# Nanobody swaps against a bacterial chorismate mutase

A valine in a short helix near the C-terminus of a bacterial chorismate mutase lies at the centre of this site, with tyrosine, phenylalanine and leucine side chains of the starting nanobody gathered around it. All structures and effects on binding described here come from a computational model, not from measurement.

Target sequence: MNGHKRLFGLRGACQCLNEEKDISRQVVELYDELLRRNQLPEADIVSIIFSVTDDLDAKNPAAALRQGGRAGEASLFAVQEARIRGGLERTVRILVHCYLDEDQEIAHVYRNGAEVLRPDRK

Starting nanobody: EVQLVESGGGLVQPGGSLRLSCAASGYEGEFYAYGWYRQAPGKGREFVAAIYEDGGTRYADSVKGRFTISRDNSKNTVYLQMNSLRAEDTAVYYCAAFTYSDIPTLYWGQGTQVTVSS

Structure prediction before any mutation:
Amino acid sequence: MNGHKRLFGLRGACQCLNEEKDISRQVVELYDELLRRNQLPEADIVSIIFSVTDDLDAKNPAAALRQGGRAGEASLFAVQEARIRGGLERTVRILVHCYLDEDQEIAHVYRNGAEVLRPDRK
Amino acid sequence: EVQLVESGGGLVQPGGSLRLSCAASGYEGEFYAYGWYRQAPGKGREFVAAIYEDGGTRYADSVKGRFTISRDNSKNTVYLQMNSLRAEDTAVYYCAAFTYSDIPTLYWGQGTQVTVSS
């Protein structure tokens, strides 16, 4: 029994160029870093929700992740990010619902231009 | 209302230095993070550096080792020390500040021009 595991929400973001190859690359790199930083096996992922800003329409990030051979059994979903004045352009966000050890310190991942969005240090 | 005002831009020779400042007003308390972004003509705005409330920093690979971000929380001011400047650093530099709230909010300054001319 994995009785020491609890459900967590991991968060991340990155900027991309609006090109199929760059979206695919950045999404996979963001996902891989998120799993590495949290020692998260794919088998413990329940669901992944992506959001994209209006200016990123060249590739569905959920498709990019799956076609990159990742997240096999997990439920994937992609939505449009709410348009808020002053928001960061060309941004993919990810939310991973997963099981981790109950004592685990969570690492959220903000990279490739999204670094300023990391608020959770407090 | 929150206002960010950048200063310190200008014309400089390759290999030279500039120090940018960004003063924030209209917010009670400290911002969780500051950042610098830059935009060259015909390009999108790109990340340069970020500094967090705990003093942690992040840099784009293209500026690491040459640029240093710092903050003075007593003045609500963030700085970017730019050394060993190159022509490719020519851009409008924007200050960004990030507040934590129910909905995290990102504020931008109007930008300051940095021109590195050979």
């Amino acid at each position: 029994m994995n009785g020491h595991k609890r459900l967590f929400g991991l968060r991340g973001a990155c900027q991309c160029l609006n090109e199929e190859k760059d979206i695919s690359r950045q999404v996979v790199e963001l996902y891989d870093e998120l799993l590495r930083r949290n020692q998260l096996p794919e088998a413990d992922i329940v669901s992944i929700i992506f959001s994209v800003t209006d200016d990123l329409d060249a590739k569905n990030p959920a498709a990019a992740l799956r076609q990159g051979g990742r997240a096999g059994e997990a439920s994937l979903f992609a939505v449009q990010e709410a348009r808020i004045r002053g928001g960061l352009e060309r941004t993919v966000r990810i939310l991973v619902h997963c099981y981790l050890d109950e004592d685990q310190e969570i690492a959220h991942v903000y990279r490739n231009g999204a670094e300023v969005l990391r608020p959770d240090r407090k | 209302e929150v206002q960010l005002v950048e200063s310190g831009g200008g014309l400089v020779q390759p290999g030279g230095s500039l120090r940018l400042s960004c003063a924030a007003s209209g917010y009670e308390g400290e911002f969780y993070a500051y950042g610098w972004y830059r935009q060259a003509p015909g390009k999108g705005r790109e990340f340069v550096a970020a500094i967090y409330e705990d003093g942690g920093t992040r840099y784009a690979d293209s500026v690491k080792g040459r640029f240093t971000i710092s903050r003075d929380n007593s003045k609500n001011t963030v700085y970017l020390q730019m050394n060993s400047l190159r022509a490719e650093d020519t851009a409008v530099y924007y200050c960004a500040a990030f507040t934590y709230s129910d909905i995290p909010t990102l504020y931008w300054g109007q930008g300051t021009q940095v021109t590195v001319s050979s």

Numbering is sequential along each chain, not by an antibody scheme. The valine is target V116, in a stretch from E115 to R121 that faces the nanobody's CDRs. A neighbouring target loop, G86 to R90, mostly meets the framework. Each variant is built on the best design so far, called the reference, and compared with it.

## F98L

F98 in CDR3 rests against target V116 and L117. With leucine in its place, predicted affinity is lower, and the swap is dropped. The model cannot place this variant reliably, perhaps because leucine covers the hydrophobic pair less well than a flat ring does.

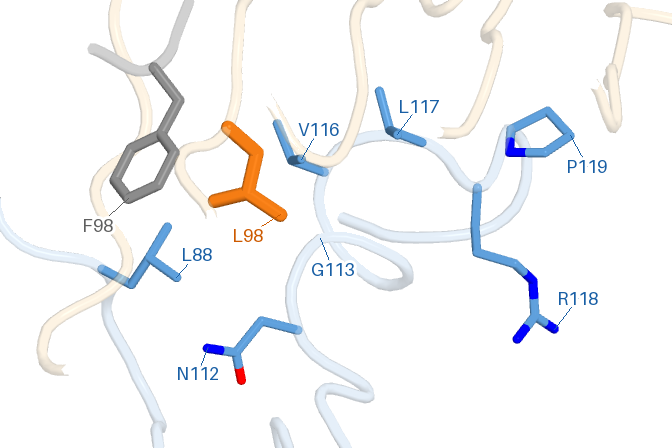
F98L is shown with the old side chain in gray, the new one in orange and target residues, including V116 and L117, in blue. Here and below, any dashes link polar atoms that lie close in one sampled model; the text goes by what most predictions agree on, which may be fewer bonds.

## G35A

Alanine adds a methyl group to G35 in CDR1, which grazes target V116. The swap is predicted to impair binding, so glycine stays. No dependable complex emerges, and there may be too little room for a side chain here.

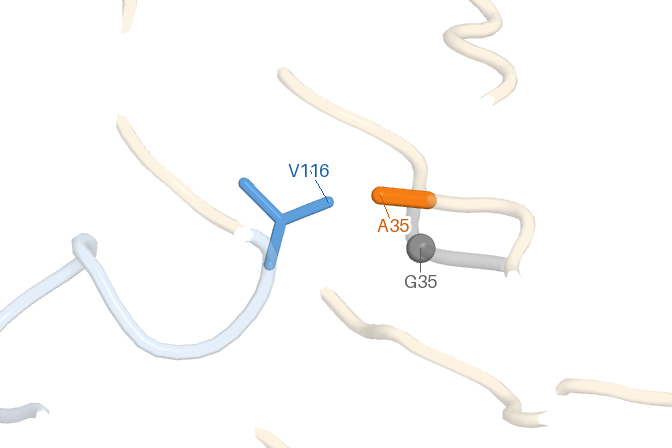
G35A is shown beside target V116.

## P104N

P104 in CDR3, which has no stable contact with the target, becomes asparagine. Predicted affinity is much higher, and this variant becomes the reference.

The nanobody shifts on the target. N104 hydrogen-bonds to target E81 and the backbone of L88, and lies against both residues and G87. Elsewhere, nanobody Y32 gains a hydrogen bond to the target P119 backbone, and nanobody D102 a salt bridge with target R11. The amide offers bonds that proline cannot, and removing the ring may also let CDR3 settle differently.

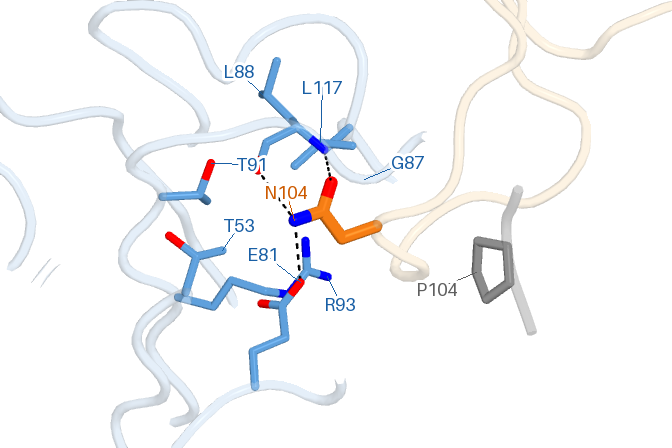
P104N is shown near target E81, G87 and L88, with the old binder laid onto the new pose.

## D102V

Valine replaces D102 in CDR3, which pairs with target R11, touches P119 and hydrogen-bonds to Y110 and, through its own backbone, R93. This is predicted to be harmful and is not kept. V102 makes no lasting contact, and the hydrogen bonds from nanobody Y32 to target P119 and from N104 to target E81 disappear. The aspartate probably helps position the loop in this reference.

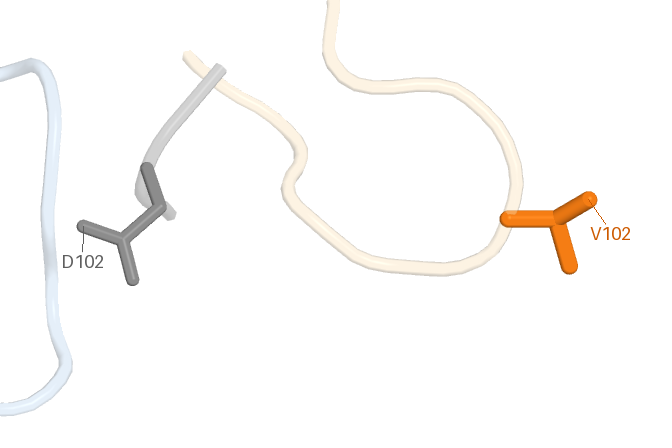
D102V is shown with the old binder laid onto the new pose and no target residue close enough to draw.

## Y52F

Y52 in CDR2 hydrogen-bonds to the backbone of target E115 and leans on R118. When phenylalanine takes its place, predicted affinity is lower, so tyrosine stays. F52 touches both target residues but cannot form the bond, and nanobody D102 and N104 also lose contacts. The hydroxyl seems to help fix the nanobody against the helix.

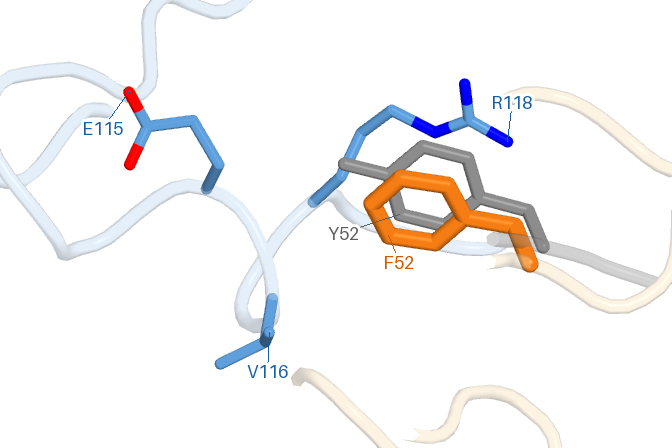
Y52F is shown with target E115, V116 and R118.

## D54L

D54 in CDR2, which forms a salt bridge with target R118 in the current reference, is swapped for leucine. The change is predicted to impair binding severely and is discarded. The model finds no convincing arrangement, plausibly because a greasy side chain cannot balance the arginine's charge.

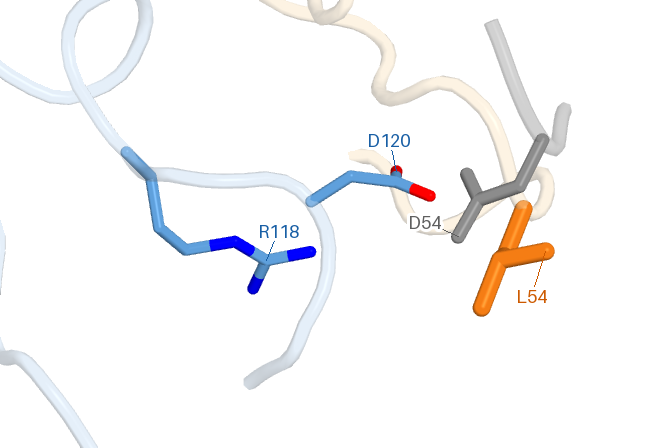
D54L is shown with target R118 and D120.

## T105K

Lysine replaces T105 in CDR3, which only skims target I84 through G87. Predicted affinity is higher, and T105K joins P104N in the reference. K105 lies against target I84, while nanobody D102 gives up its contacts with target R11 and R93. The longer side chain may reach the loop more easily, though the contacts do not show why this outweighs the losses.

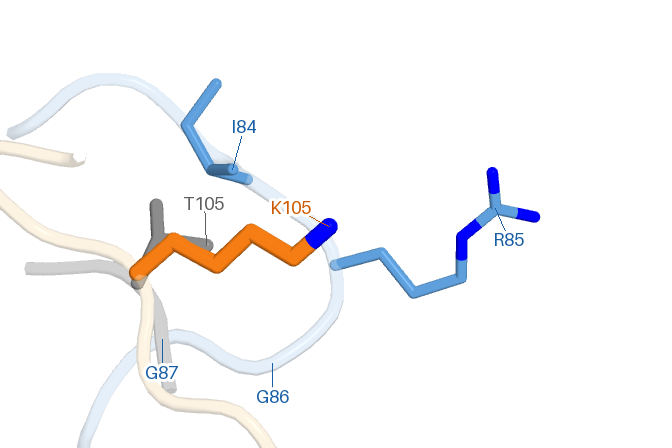
T105K is shown along target I84, R85, G86 and G87.

## Y52F with K105 present

Phenylalanine again replaces Y52, which now touches target E115 and R118 and still bonds to the E115 backbone. The swap is predicted to be harmful, leaving the reference unchanged. F52 contacts target E115, V116 and R118, but its hydrogen bond is gone, as is the one from nanobody N104 to target E81. Extra nonpolar contact apparently does not make up for the hydroxyl.

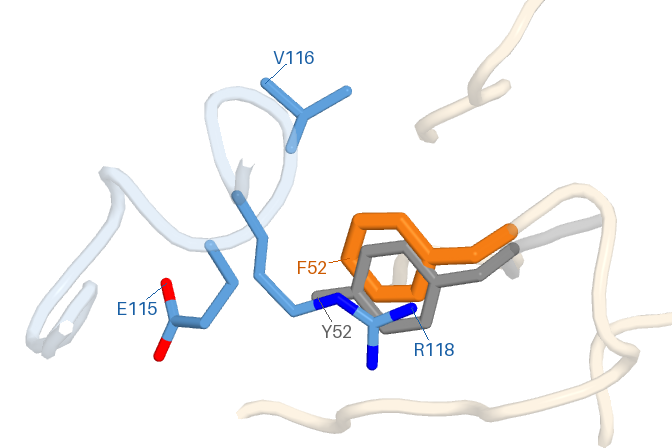
Y52F is shown beside target E115, V116 and R118.

## S101D

S101 in CDR3 has no consistent target partner and becomes aspartate. Predicted affinity is about the same, and serine is retained. D101 finds no partner either, which probably explains the tolerance, although nanobody A50 picks up a contact with target E115.

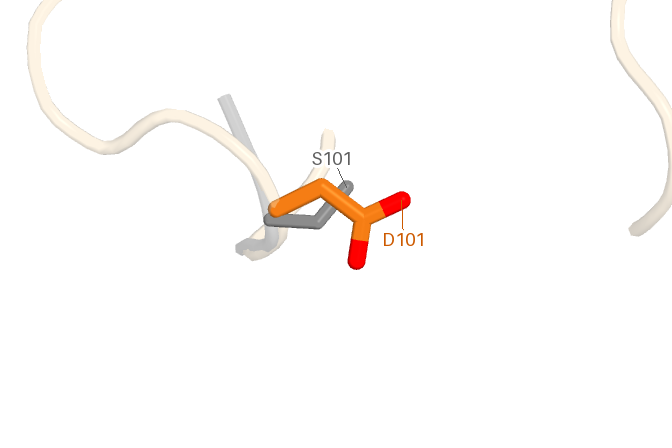
S101D is shown with no target residue near enough to draw.

## A33S and G56D

A33 in CDR1, in slight contact with target V116, becomes serine, while G56 in CDR2, with no regular contact, becomes aspartate. Together the swaps are predicted to improve binding, and both enter the reference.

S33 hydrogen-bonds to the backbone of target V116, and D56 forms a salt bridge with target R118. Nanobody A50 now meets target E115, while nanobody R45 loses its packing against target E89. Either new polar bond could account for the gain, since neither swap is tested alone.

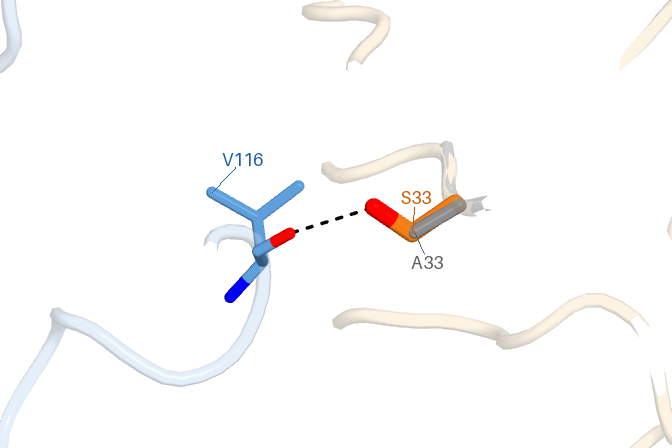
A33S is shown next to target V116.

## F98L with S33 and D56 present

Leucine is tried again at F98, which still covers target V116 and L117. Predicted affinity is much lower, and F98 stays. The variant has no reliable placement, suggesting that the polar bonds added so far cannot stand in for the ring.

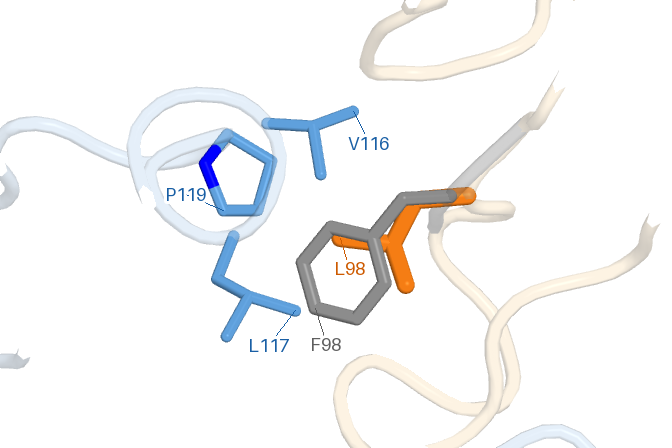
F98L is shown with target V116, L117 and P119, the variant laid onto the earlier design's pose.

## K105T

K105, now only brushing target I84, R85 and G86, reverts to threonine. The reversal is predicted to be harmful, so lysine is kept. T105 holds no stable contact, and its neighbour N104 loses hydrogen bonds to target E81 and the A82 backbone, along with its contact with I84. Lysine may therefore act partly by keeping N104 in position.

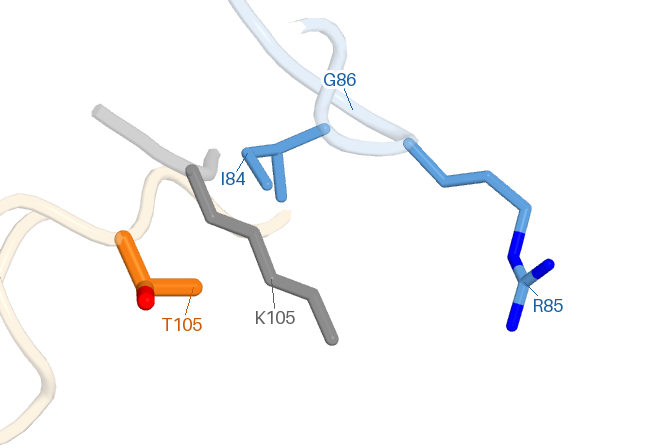
K105T is shown with target I84, R85 and G86.

## Y52F and F98L

This variant removes both the Y52 hydroxyl, which bonds to the target E115 backbone, and the F98 ring, which sits on target V116 and L117. The pair is predicted to impair binding greatly and is dropped. There is no trustworthy structure to inspect, but the result agrees with the predicted cost of each swap alone.

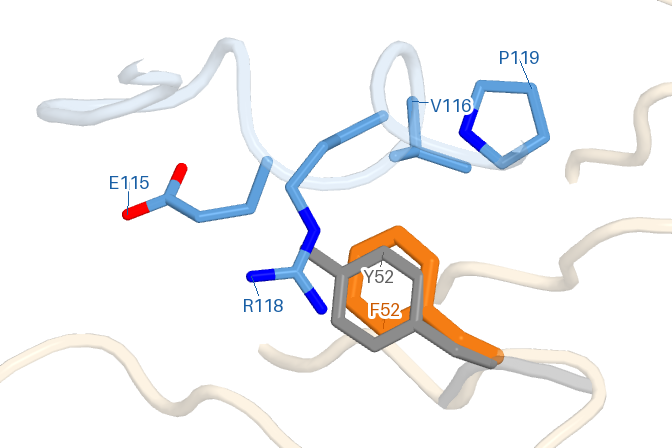
Y52F is shown near target E115, V116 and R118, the variant laid onto the earlier design's pose.

## Y34V

Valine replaces Y34 in CDR1, which has only a glancing contact with target V116. Predicted affinity is lower, and the reference stands. V34 touches V116 just as lightly, while nanobody A50 loses target E115 and nanobody R45 regains its packing against target E89. Direct contacts explain little here, and the tyrosine may instead support the nanobody's own structure.

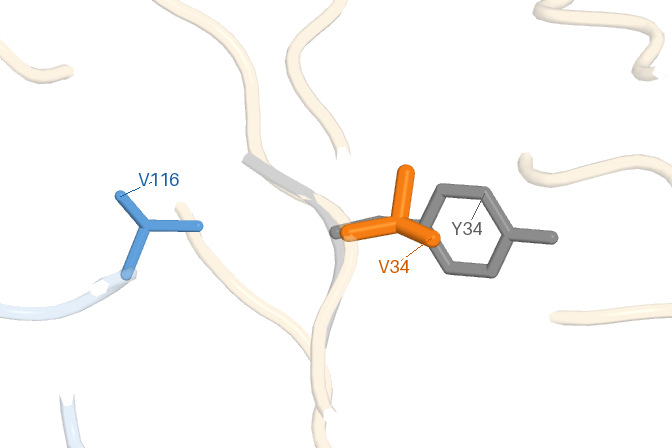
Y34V is shown with target V116.

## A50G

A50 in CDR2, which sits against target E115, is trimmed to glycine. This is predicted to be harmful, so alanine remains. G50 makes only a faint contact with target V116, and the missing methyl probably leaves a small gap beside E115.

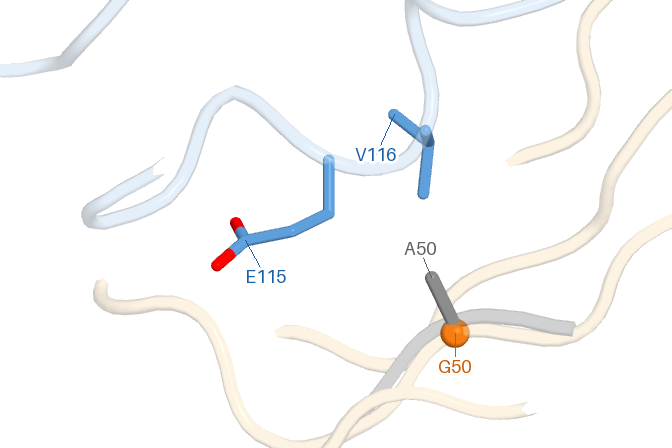
A50G is shown with target E115 and V116.

## Y34M and F98L

Methionine replaces Y34, at the fringe of target V116, and leucine replaces F98 over V116 and L117. Predicted affinity is far lower, and neither swap is kept. The model cannot settle on a complex. F98L alone behaves similarly in this reference, so the effect of Y34M is unknown.

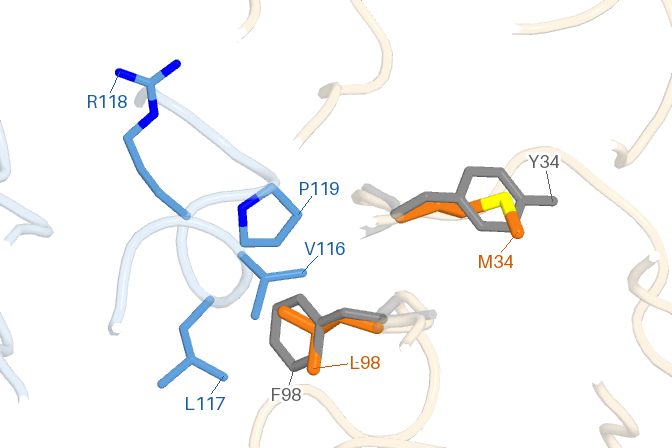
F98L and Y34M are shown with target V116 through P119, the variant laid onto the earlier design's pose.

## F98H

Histidine takes the place of F98 against target V116 and L117. The swap is predicted to be harmless but brings no clear gain, so phenylalanine stays.

H98 keeps the contact with L117. The backbone of nanobody I103 gains a hydrogen bond to target R93, and K105 settles against target I84, while N104 loses its bond to the target A82 backbone. Since histidine is tolerated and leucine is not, a flat aromatic shape seems to matter more here than hydrophobicity.

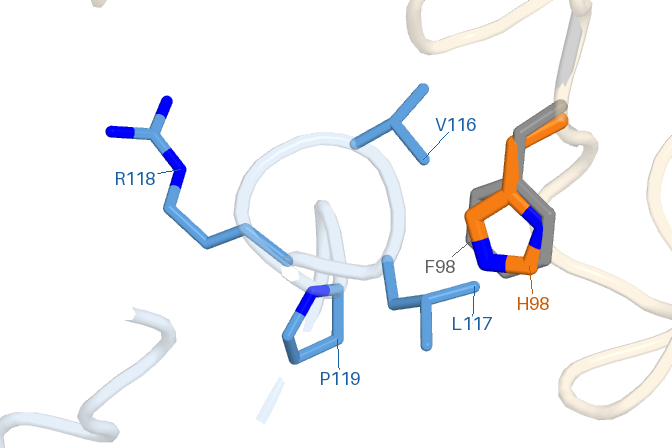
F98H is shown with target V116, L117, R118 and P119.

## The final design: A33S, G56D, P104N and T105K

The best design carries these four swaps. Its predicted affinity is much higher than that of the starting nanobody, and its interface is modelled with confidence.

Final nanobody: EVQLVESGGGLVQPGGSLRLSCAASGYEGEFYSYGWYRQAPGKGREFVAAIYEDGDTRYADSVKGRFTISRDNSKNTVYLQMNSLRAEDTAVYYCAAFTYSDINKLYWGQGTQVTVSS

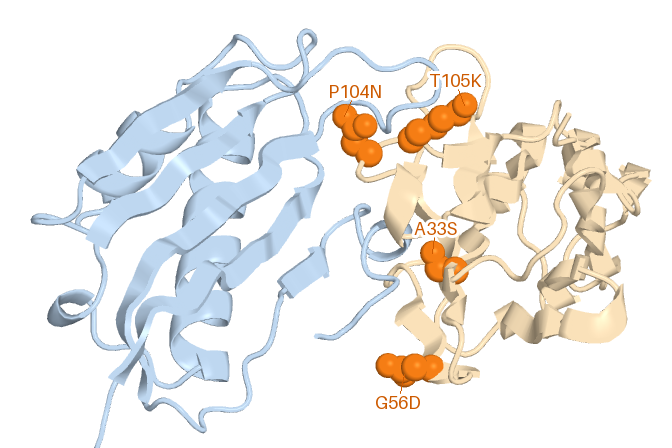
The final complex is shown with the target in pale blue, the binder in pale orange and side chains that differ from the start as orange spheres.

At the hydrophobic centre, the predictions favor a flat ring, phenylalanine or histidine, at nanobody position 98. Nanobody Y37, L106 and W108 share the patch formed by target L88, V116 and L117, and R45 pairs with target E89, though none of these is varied.

Around the helix, they favor a close fit with polar anchors: glycine at 35, alanine at 50, tyrosine at 34, and a tyrosine at 52 whose hydroxyl reaches the target backbone. Serine at 33 and aspartate at 56 are favored as a pair, and target R118 appears to suit an acidic partner in CDR2. Along the target loop from E81 to L88, the preference is for a hydrogen-bonding asparagine at 104, the largest single predicted gain, with lysine beside it at 105.

The predictions argue against leucine at 98, removing the hydroxyl at 52, and putting branched hydrophobic side chains in place of the aspartates at 54 and 102.